Q: What chemical problem does this site on the Enterococcus YlbF family regulator pose?

A: Its helices expose leucines, isoleucines and phenylalanines among charged side chains. A binder has to cover the greasy surface without stranding a charge away from water. The structures and outcomes here are all computed, and none is measured.

Q: These are the starting sequences.

Target: MIYDEAFFEIEDQIDSLVTVIKASETCRNYQIAKQTMHQDPVAQELMRTFSEKKLDFERIEAYGAYAPDFKEKKRAMRTAKRQLDLNEQVSEYRWSETQLQRLLDELTVAISTCFSPTVKVDAGSPFFQSKSSCGGNCHARG

Binder, a 65-residue minibinder with two helices: MEEEREREERLFREMAKEIAKRAIEVIEEMEKKGGEALKKAVKKILKLFAKLIEKLYEIPFKASL

Backbone model:
Amino acid sequence: MIYDEAFFEIEDQIDSLVTVIKASETCRNYQIAKQTMHQDPVAQELMRTFSEKKLDFERIEAYGAYAPDFKEKKRAMRTAKRQLDLNEQVSEYRWSETQLQRLLDELTVAISTCFSPTVKVDAGSPFFQSKSSCGGNCHARG
Amino acid sequence: MEEEREREERLFREMAKEIAKRAIEVIEEMEKKGGEALKKAVKKILKLFAKLIEKLYEIPFKASL
């Protein structure tokens, strides 16, 4: 009874936190920049080009130094990536995503810090294994 | 803009700490009741925080560029 009510309260607090983060200026800026980039024809063409060059490189990447066109395809991929990254809409999207990721990482650390003095963390738990020390890499975990 | 962002970040951090504090209070109460109650409480709390993390990272989730 009291046990179940406490868990419902925690779940409600979690839902409230997620709701206010979704309504935040940081999250809104991210959503606007994301939509703007996806609707921009120049940015879309740059993304398509990078994807093609990335696939070309990935097909031969396993052969490494033995692939005769390894350096050529790697260079083509890196050149396409640089052109994509220089695009203003892509750059603004990346900046806003970085700000959101920093916020989420800080929250994860804050929660983990509260637990570290009291409860030993189960090494198998995804929550306590993911970047509890700092510096989240949320781009790779999508 | 930066002032509002900083105010929002402080609010979110305080809410997260309050959630963690409530979870710790439940764990401490179950410790008084013994091993099985403690094990169940810890497992359920870990599930709730895993759900929180999943919901937070869904916000920026998308296919990579």
């Amino acid at each position: 009874m009291i046990y179940d009510e406490a868990f419902f309260e925690i779940e409600d607090q979690i839902d409230s936190l997620v709701t206010v983060i979704k309504a935040s200026e940081t999250c809104r800026n991210y959503q606007i920049a994301k939509q703007t980039m996806h609707q921009d024809p120049v940015a879309q063409e740059l993304m398509r080009t990078f994807s093609e060059k990335k696939l070309d490189f990935e097909r031969i990447e396993a052969y490494g130094a033995y692939a005769p066109d390894f350096k050529e395809k790697k260079r083509a991929m890196r050149t396409a990536k640089r052109q994509l990254d220089l695009n203003e809409q892509v750059s603004e999207y990346r900046w806003s995503e970085t700000q959101l990721q920093r916020l989420l990482d800080e929250l994860t650390v804050a929660i983990s810090t509260c637990f570290s003095p009291t409860v030993k963390v189960d090494a198998g738990s995804p929550f306590f294994q993911s970047k509890s020390s700092c510096g989240g890499n949320c781009h790779a975990r999508g | 803009m930066e002032e509002e962002r900083e105010r929002e970040e402080r609010l979110f951090r305080e809410m997260a700490k309050e959630i963690a504090k409530r979870a710790i209070e439940v764990i401490e109460e179950m410790e008084k009741k013994g091993g099985e109650a403690l094990k169940k409480a810890v497992k359920k709390i870990l599930k709730l925080f895993a759900k929180l993390i999943e919901k937070l990272y869904e916000i920026p989730f998308k296919a990579s560029l």

Each trial mutates the template, meaning the best binder so far, and is compared with it. What does Ile59→Val with Phe61→Arg do?

A: Both sit in the binder's second helix, where Ile59 rests on target Lys22 and Phe61 has no lasting partner. Computed binding goes down sharply. No reliable pose emerges, and this trial cannot separate the two mutations.

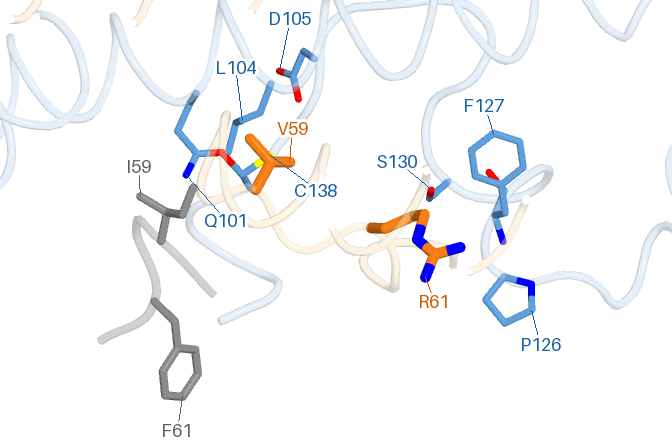
Ile59→Val and Phe61→Arg overlaid on the template's pose near target Leu104, Asp105 and Phe127, with old side chains gray, new ones orange and target residues blue. In every panel, a dashed line is a polar contact in that particular model; the description keeps to bonds found in a majority of the models.

Q: And Ile59→Val alone?

A: This trims one carbon from the side chain against target Lys22. It is a large predicted loss, again with no dependable pose, so valine suffices to do the damage. Snug packing may matter here, though that one contact hardly explains so big a drop.

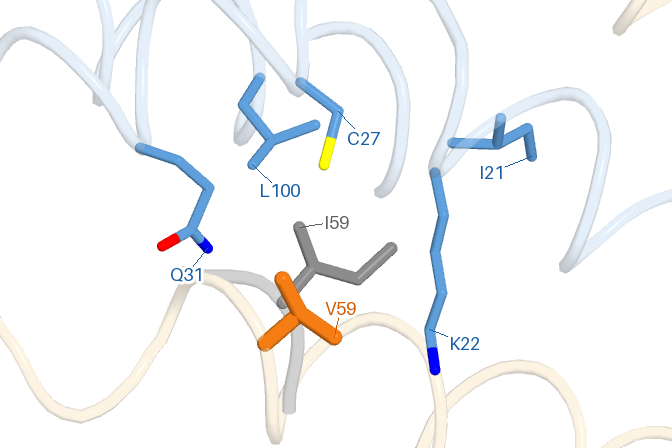
Ile59→Val near target Ile21, Lys22 and Leu100.

Q: What about Lys51→Arg, also in the second helix?

A: Lys51 forms a salt bridge with target Glu11. The mutation is predicted to be tolerated, and the template stays. Arginine makes the same bridge, as suits another long, positive side chain.

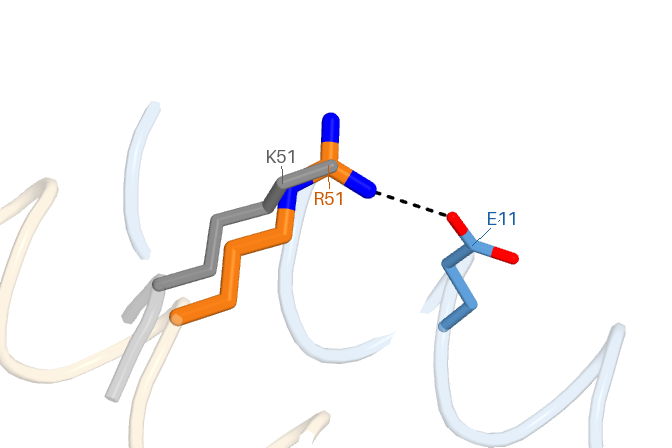
Lys51→Arg beside target Glu11.

Q: Suppose Lys51→Arg comes with Glu4→Asp and Arg5→Glu?

A: Besides the Lys51 bridge, this involves the first helix, where Glu4 grazes target Glu25 and Arg5 hydrogen-bonds to target Gln99. The set is predicted to be very damaging, leaving the pose uncertain. Since Arg51 alone is harmless, suspicion falls on the other two, perhaps through added negative charge near an acidic patch.

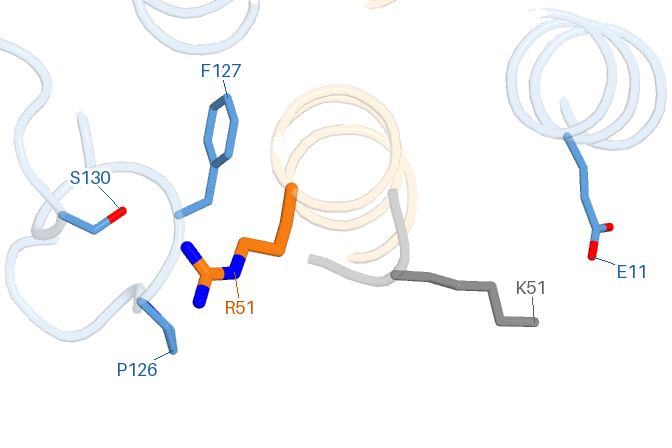
Lys51→Arg overlaid on the template's pose near target Glu11 and Phe127.

Q: And Lys51→Arg with Phe49→Met?

A: Phe49, in the second helix, lies against target Ile111 and Phe115, while Lys51 pairs with target Glu11. Computed binding goes up, and both mutations enter the template. Met49 touches target Phe115 and Phe127, and Arg51 keeps the bridge. Binder Lys17 also reaches target Ala110, and binder Leu56 reaches target Leu107. As Arg51 alone makes no difference, methionine is the likely cause, its flexible chain perhaps fitting between the rings more easily.

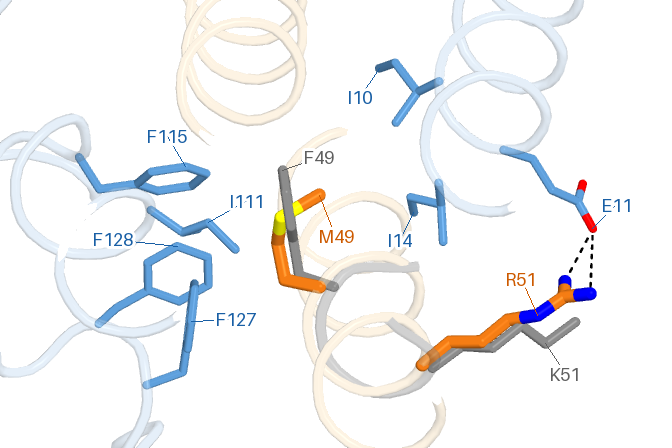
Phe49→Met and Lys51→Arg with target Glu11, Ile111, Phe115 and Phe127.

Q: How does Phe12→Trp fare?

A: Phe12, in the first helix, nestles among target Leu17, Val20, Ile21, Ser24, Leu103 and Leu107. The mutation is expected to reduce affinity greatly. Tryptophan picks up target Thr26 but loses Leu17, Val20 and Leu107, which suggests that the double ring is too bulky to settle into this pocket.

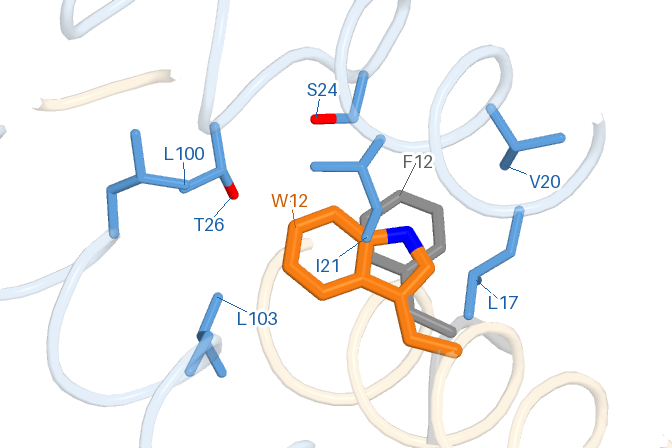
Phe12→Trp among target Leu17, Val20, Ile21, Thr26 and Leu103.

Q: What happens with Pro60→Leu?

A: Pro60, late in the second helix, touches target Tyr30, Leu100 and Leu104, and its backbone hydrogen-bonds to Tyr30. The result is a predicted gain, and Leu60 is carried forward. It keeps the Tyr30 and Leu100 contacts and trades Leu104 for Gln101, while binder Tyr57 gains a hydrogen bond to the backbone of target Asp105. Proline lacks the amide hydrogen that a helix uses, so replacing it may let this turn sit better.

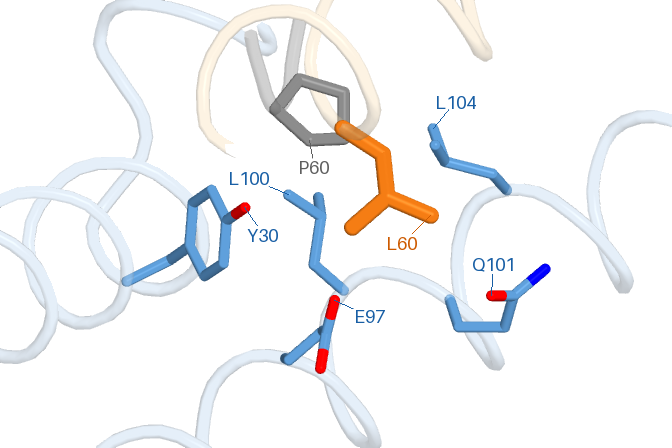
Pro60→Leu near target Tyr30, Leu100, Gln101 and Leu104.

Q: Take Lys17→Ile, Val42→Thr and Leu56→Met together.

A: In the first helix, Lys17 leans on target Cys114. In the second, Val42 has no regular partner and Leu56 meets target Leu104 and Leu107. This design is superior by the score and becomes the template. Ile17 covers target Ala110 and Cys114, Met56 lies on target Ile21 and Leu107, and Thr42 stays clear. Isoleucine plausibly suits that nonpolar patch better than lysine, but no mutation can be credited separately.

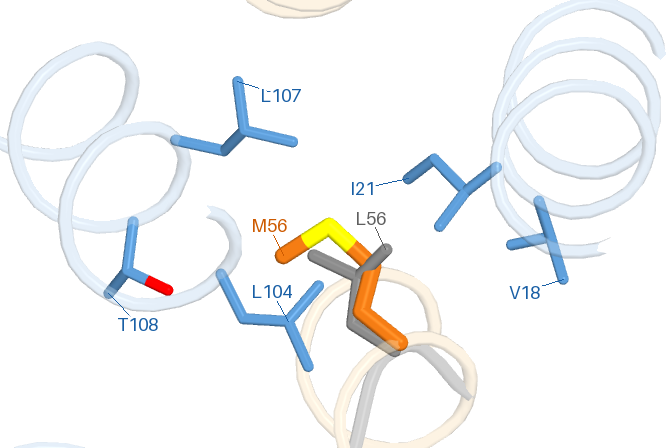
Leu56→Met near target Ile21, Leu104 and Leu107.

Q: What of Glu8→Leu, Ile24→Val and Ile45→Lys?

A: Glu8, in the first helix, touches target Ser24 and hydrogen-bonds to the backbone of target Glu25, despite their like charges. Ile24 meets target Cys114 and Phe115, and Ile45 meets target Phe7 and Phe115. Computed binding falls steeply, and no trustworthy pose remains. A lysine charge between two aromatic rings is a plausible culprit, though it is not isolated.

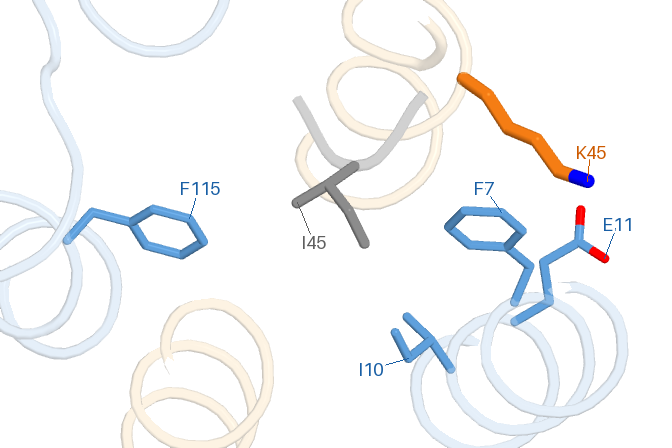
Ile45→Lys overlaid on the template's pose near target Phe7 and Phe115.

Q: And Ala41→Leu, Ile53→His and Phe61→Leu, all in the second helix?

A: Ala41 brushes target Phe7, Ile53 rests on target Thr108 and Phe127, and Phe61 has no consistent contact. Computed binding holds about level, so none is kept. Leu41 reaches target Tyr3, and the Leu61 backbone hydrogen-bonds to target Tyr30 and Lys34, but His53 only skims Thr108. Gains and losses may cancel.

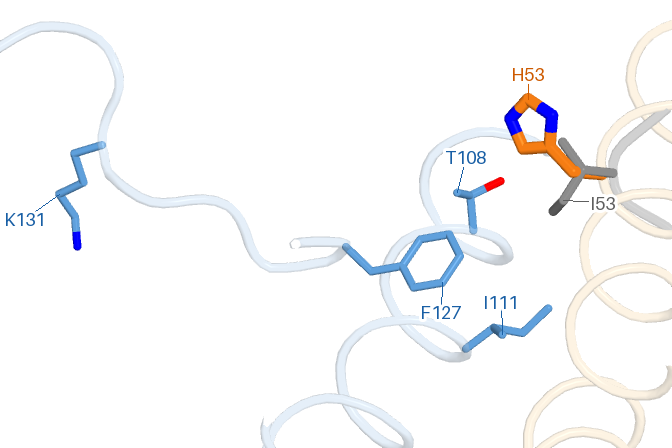
Ile53→His near target Thr108, Ile111 and Phe127.

Q: What does Leu65→Gln do at the binder's tail?

A: In this template Leu65 just grazes target Lys34. The mutation is predicted to be tolerated but is not adopted. Glutamine finds no lasting partner, and there was probably little to lose.

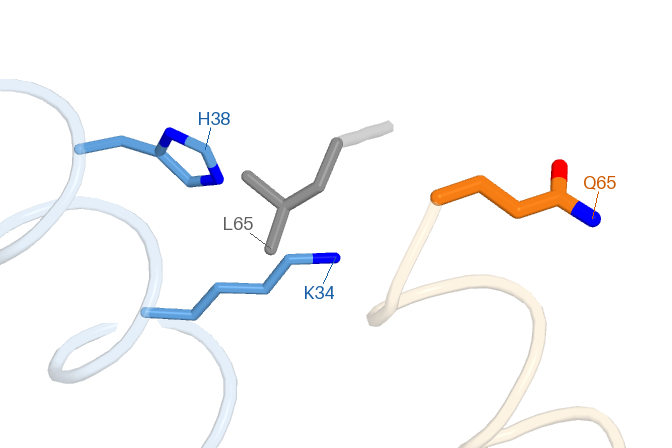
Leu65→Gln near target Lys34 and His38.

Q: How about Arg5→Tyr with Glu8→His?

A: Arg5 now only brushes target Glu25 and Thr26, while Glu8 holds Ser24 and the Glu25 backbone. There is no clear predicted gain or loss. Tyr5 skims target Thr26, and His8 makes no stable contact. Losing a hydrogen bond may be offset by removing the repulsion between glutamates.

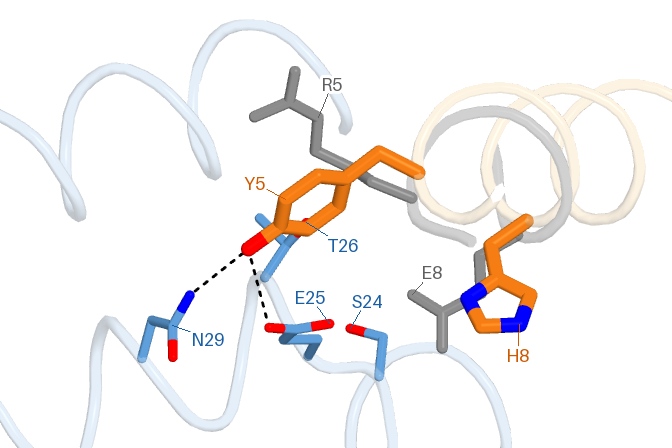
Arg5→Tyr and Glu8→His near target Ser24, Glu25 and Thr26.

Q: And Glu8→Ala, Ile19→Val and Leu48→Phe?

A: Glu8 again starts against target Ser24 and Glu25. Ile19, in the first helix, spans target Gln13, Ile14 and Leu17, and Leu48, in the second, meets target Ile10 and Glu11. The design is far inferior by the score. Ala8 loses touch, Val19 keeps only Gln13, and Phe48 lies on target Phe7 and Ile10. Binder Phe12 also loses target Leu17. Disturbed central packing is a reasonable inference, with the blame undivided.

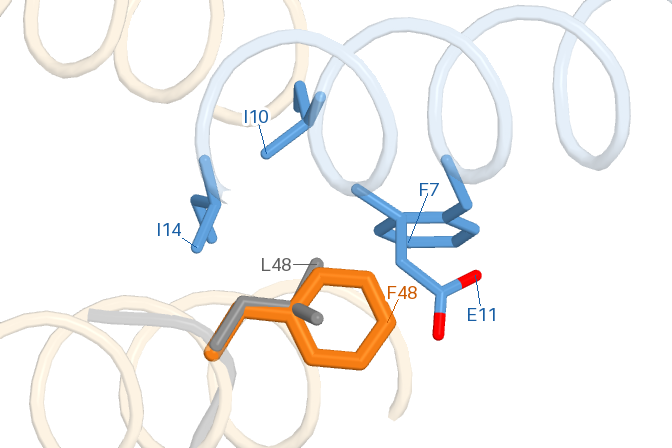
Leu48→Phe near target Phe7, Ile10, Glu11 and Ile14.

Q: What comes of Glu8→Lys, Val26→Ile and Arg51→Asn?

A: Glu8 has those same partners, Val26 in the first helix touches target Phe7, and Arg51 no longer holds a steady contact. The trio is expected to reduce affinity severely. Without a credible pose, contacts cannot say which mutation is responsible.

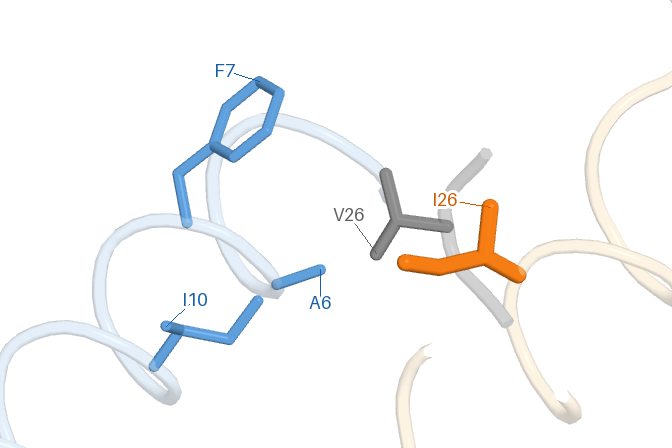
Val26→Ile overlaid on the template's pose near target Ala6, Phe7 and Ile10.

Q: What about Lys44→Arg?

A: Lys44, in the second helix, lies along target Phe7. Expected affinity hardly moves, and the template stands. Arginine rests on the same ring, so either long side chain seems to serve.

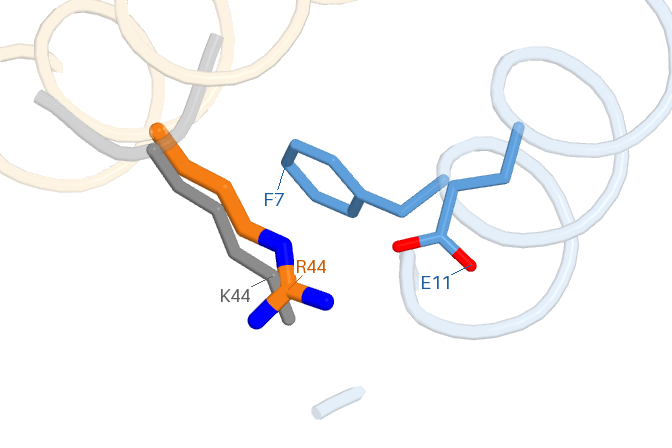
Lys44→Arg beside target Phe7 and Glu11.

Q: And Arg22→Leu?

A: Arg22, in the first helix, bridges to target Glu9 and touches target Ile10. The change is predicted to be tolerated, with no advantage. Leucine keeps Ile10 and gives up the bridge, while binder Ala23 and Leu48 gain target Phe115 and Phe7, respectively. The bridge may be worth little, as is common for ion pairs open to water.

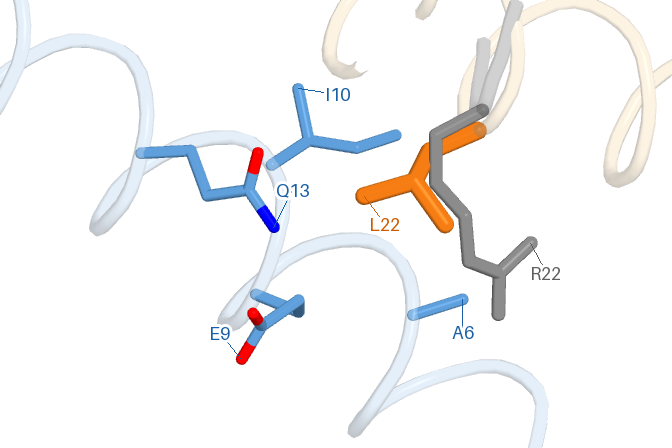
Arg22→Leu near target Glu9, Ile10 and Gln13.

Q: Suppose Arg22→Asn is paired with Ile27→Trp?

A: Arg22 starts on target Glu9 and Ile10, and Ile27, further along that helix, scarcely reaches target Phe115. The pair ties with the template by the score and is not kept. Asn22 hydrogen-bonds to target Gln13, Trp27 meets target Val119, and binder Lys44 bridges to target Glu11. This edge of the interface appears to accept varied chemistry.

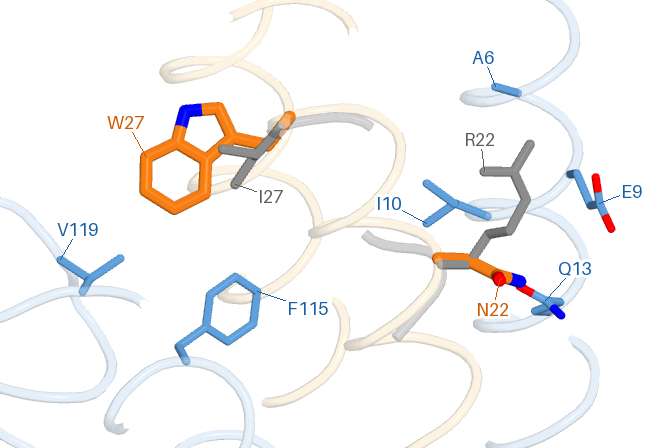
Arg22→Asn and Ile27→Trp near target Glu9, Gln13, Phe115 and Val119.

Q: How do Glu8→Ser, Ala41→Gly and Leu65→Val fare?

A: Glu8 contacts target Ser24 and Glu25, while Ala41 and Leu65 lightly touch target Phe7 and Lys34, respectively. Computed binding is essentially unchanged, as is the template. Gly41 still grazes Phe7, and Ser8 and Val65 have no firm partners. As with histidine, Glu8 looks dispensable. Binder Phe12 loses target Leu17 here too, so that contact alone is unlikely to explain the earlier drop.

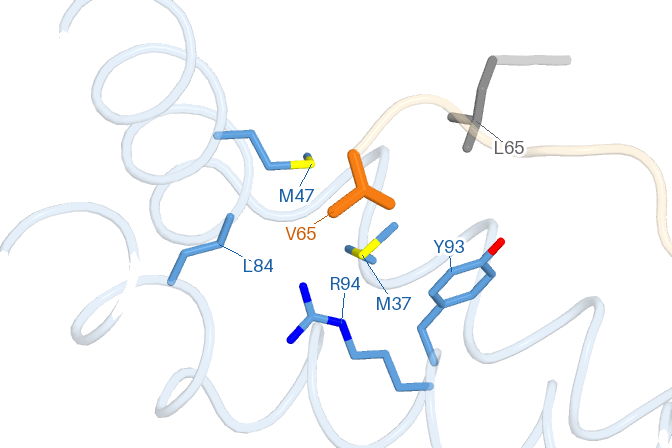
Leu65→Val near target Met37, Met47 and Tyr93, with the old binder overlaid on the new pose.

Q: And Leu60→Ala with Leu65→Met?

A: Leu60 lies against target Tyr30, Leu100, Gln101 and Leu104, and Leu65 brushes target Lys34. The pair is predicted to be tolerated, without displacing the template. Ala60 makes just a backbone hydrogen bond to Tyr30, and Met65 has no settled contact. This suggests that the earlier gain at position 60 owes more to removing proline than to leucine's packing.

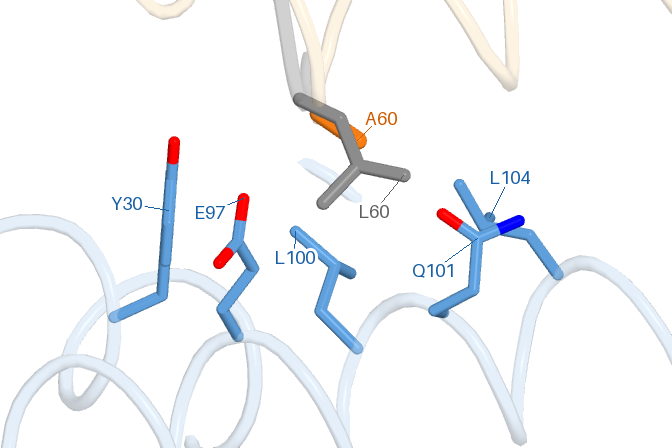
Leu60→Ala near target Tyr30, Leu100, Gln101 and Leu104.

Q: Which design comes out best overall?

A: The one carrying Lys17→Ile, Val42→Thr, Phe49→Met, Lys51→Arg, Leu56→Met and Pro60→Leu. It is far superior to the start by the score, and its interface is modelled with confidence.

Final sequence: MEEEREREERLFREMAIEIAKRAIEVIEEMEKKGGEALKKATKKILKLMARLIEKMYEILFKASL

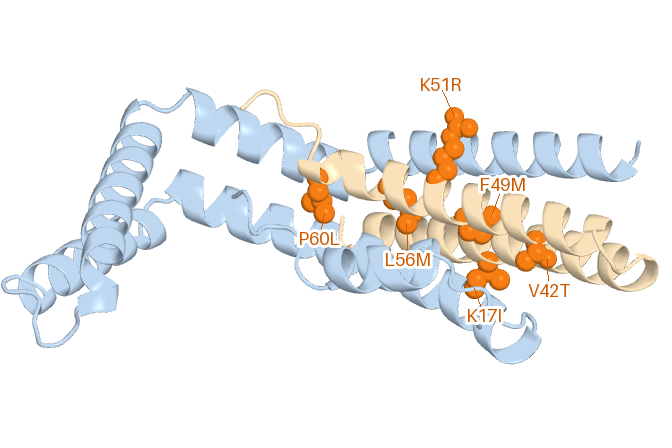
The final complex, with the target pale blue, the binder pale orange and side chains that differ from the start as orange spheres.

Q: So what does this target want from a binder?

A: The predictions favor closely fitted nonpolar side chains along both helices. They favor phenylalanine over tryptophan at binder position 12, in the pocket around target Ile21 and Leu103, and isoleucine over valine at 59. Position 49 appears to prefer flexible methionine beside target Phe115, and 60 a helix-friendly residue such as leucine or alanine in place of proline.

Ile17 and Met56 are supported only as part of a group. Ile19, Ile24, Val26, Ile45 and Leu48 line the binder's contact face and are prudent to keep, although each changes only in company. Binder positions 22, 44 and 65 look more forgiving, and the salt bridge from Arg22 seems optional.

The clearest things to avoid are extra bulk at 12 and trimming at 59. More tentatively, the predictions discourage a charge at 45 and more acid near the binder's N-terminus.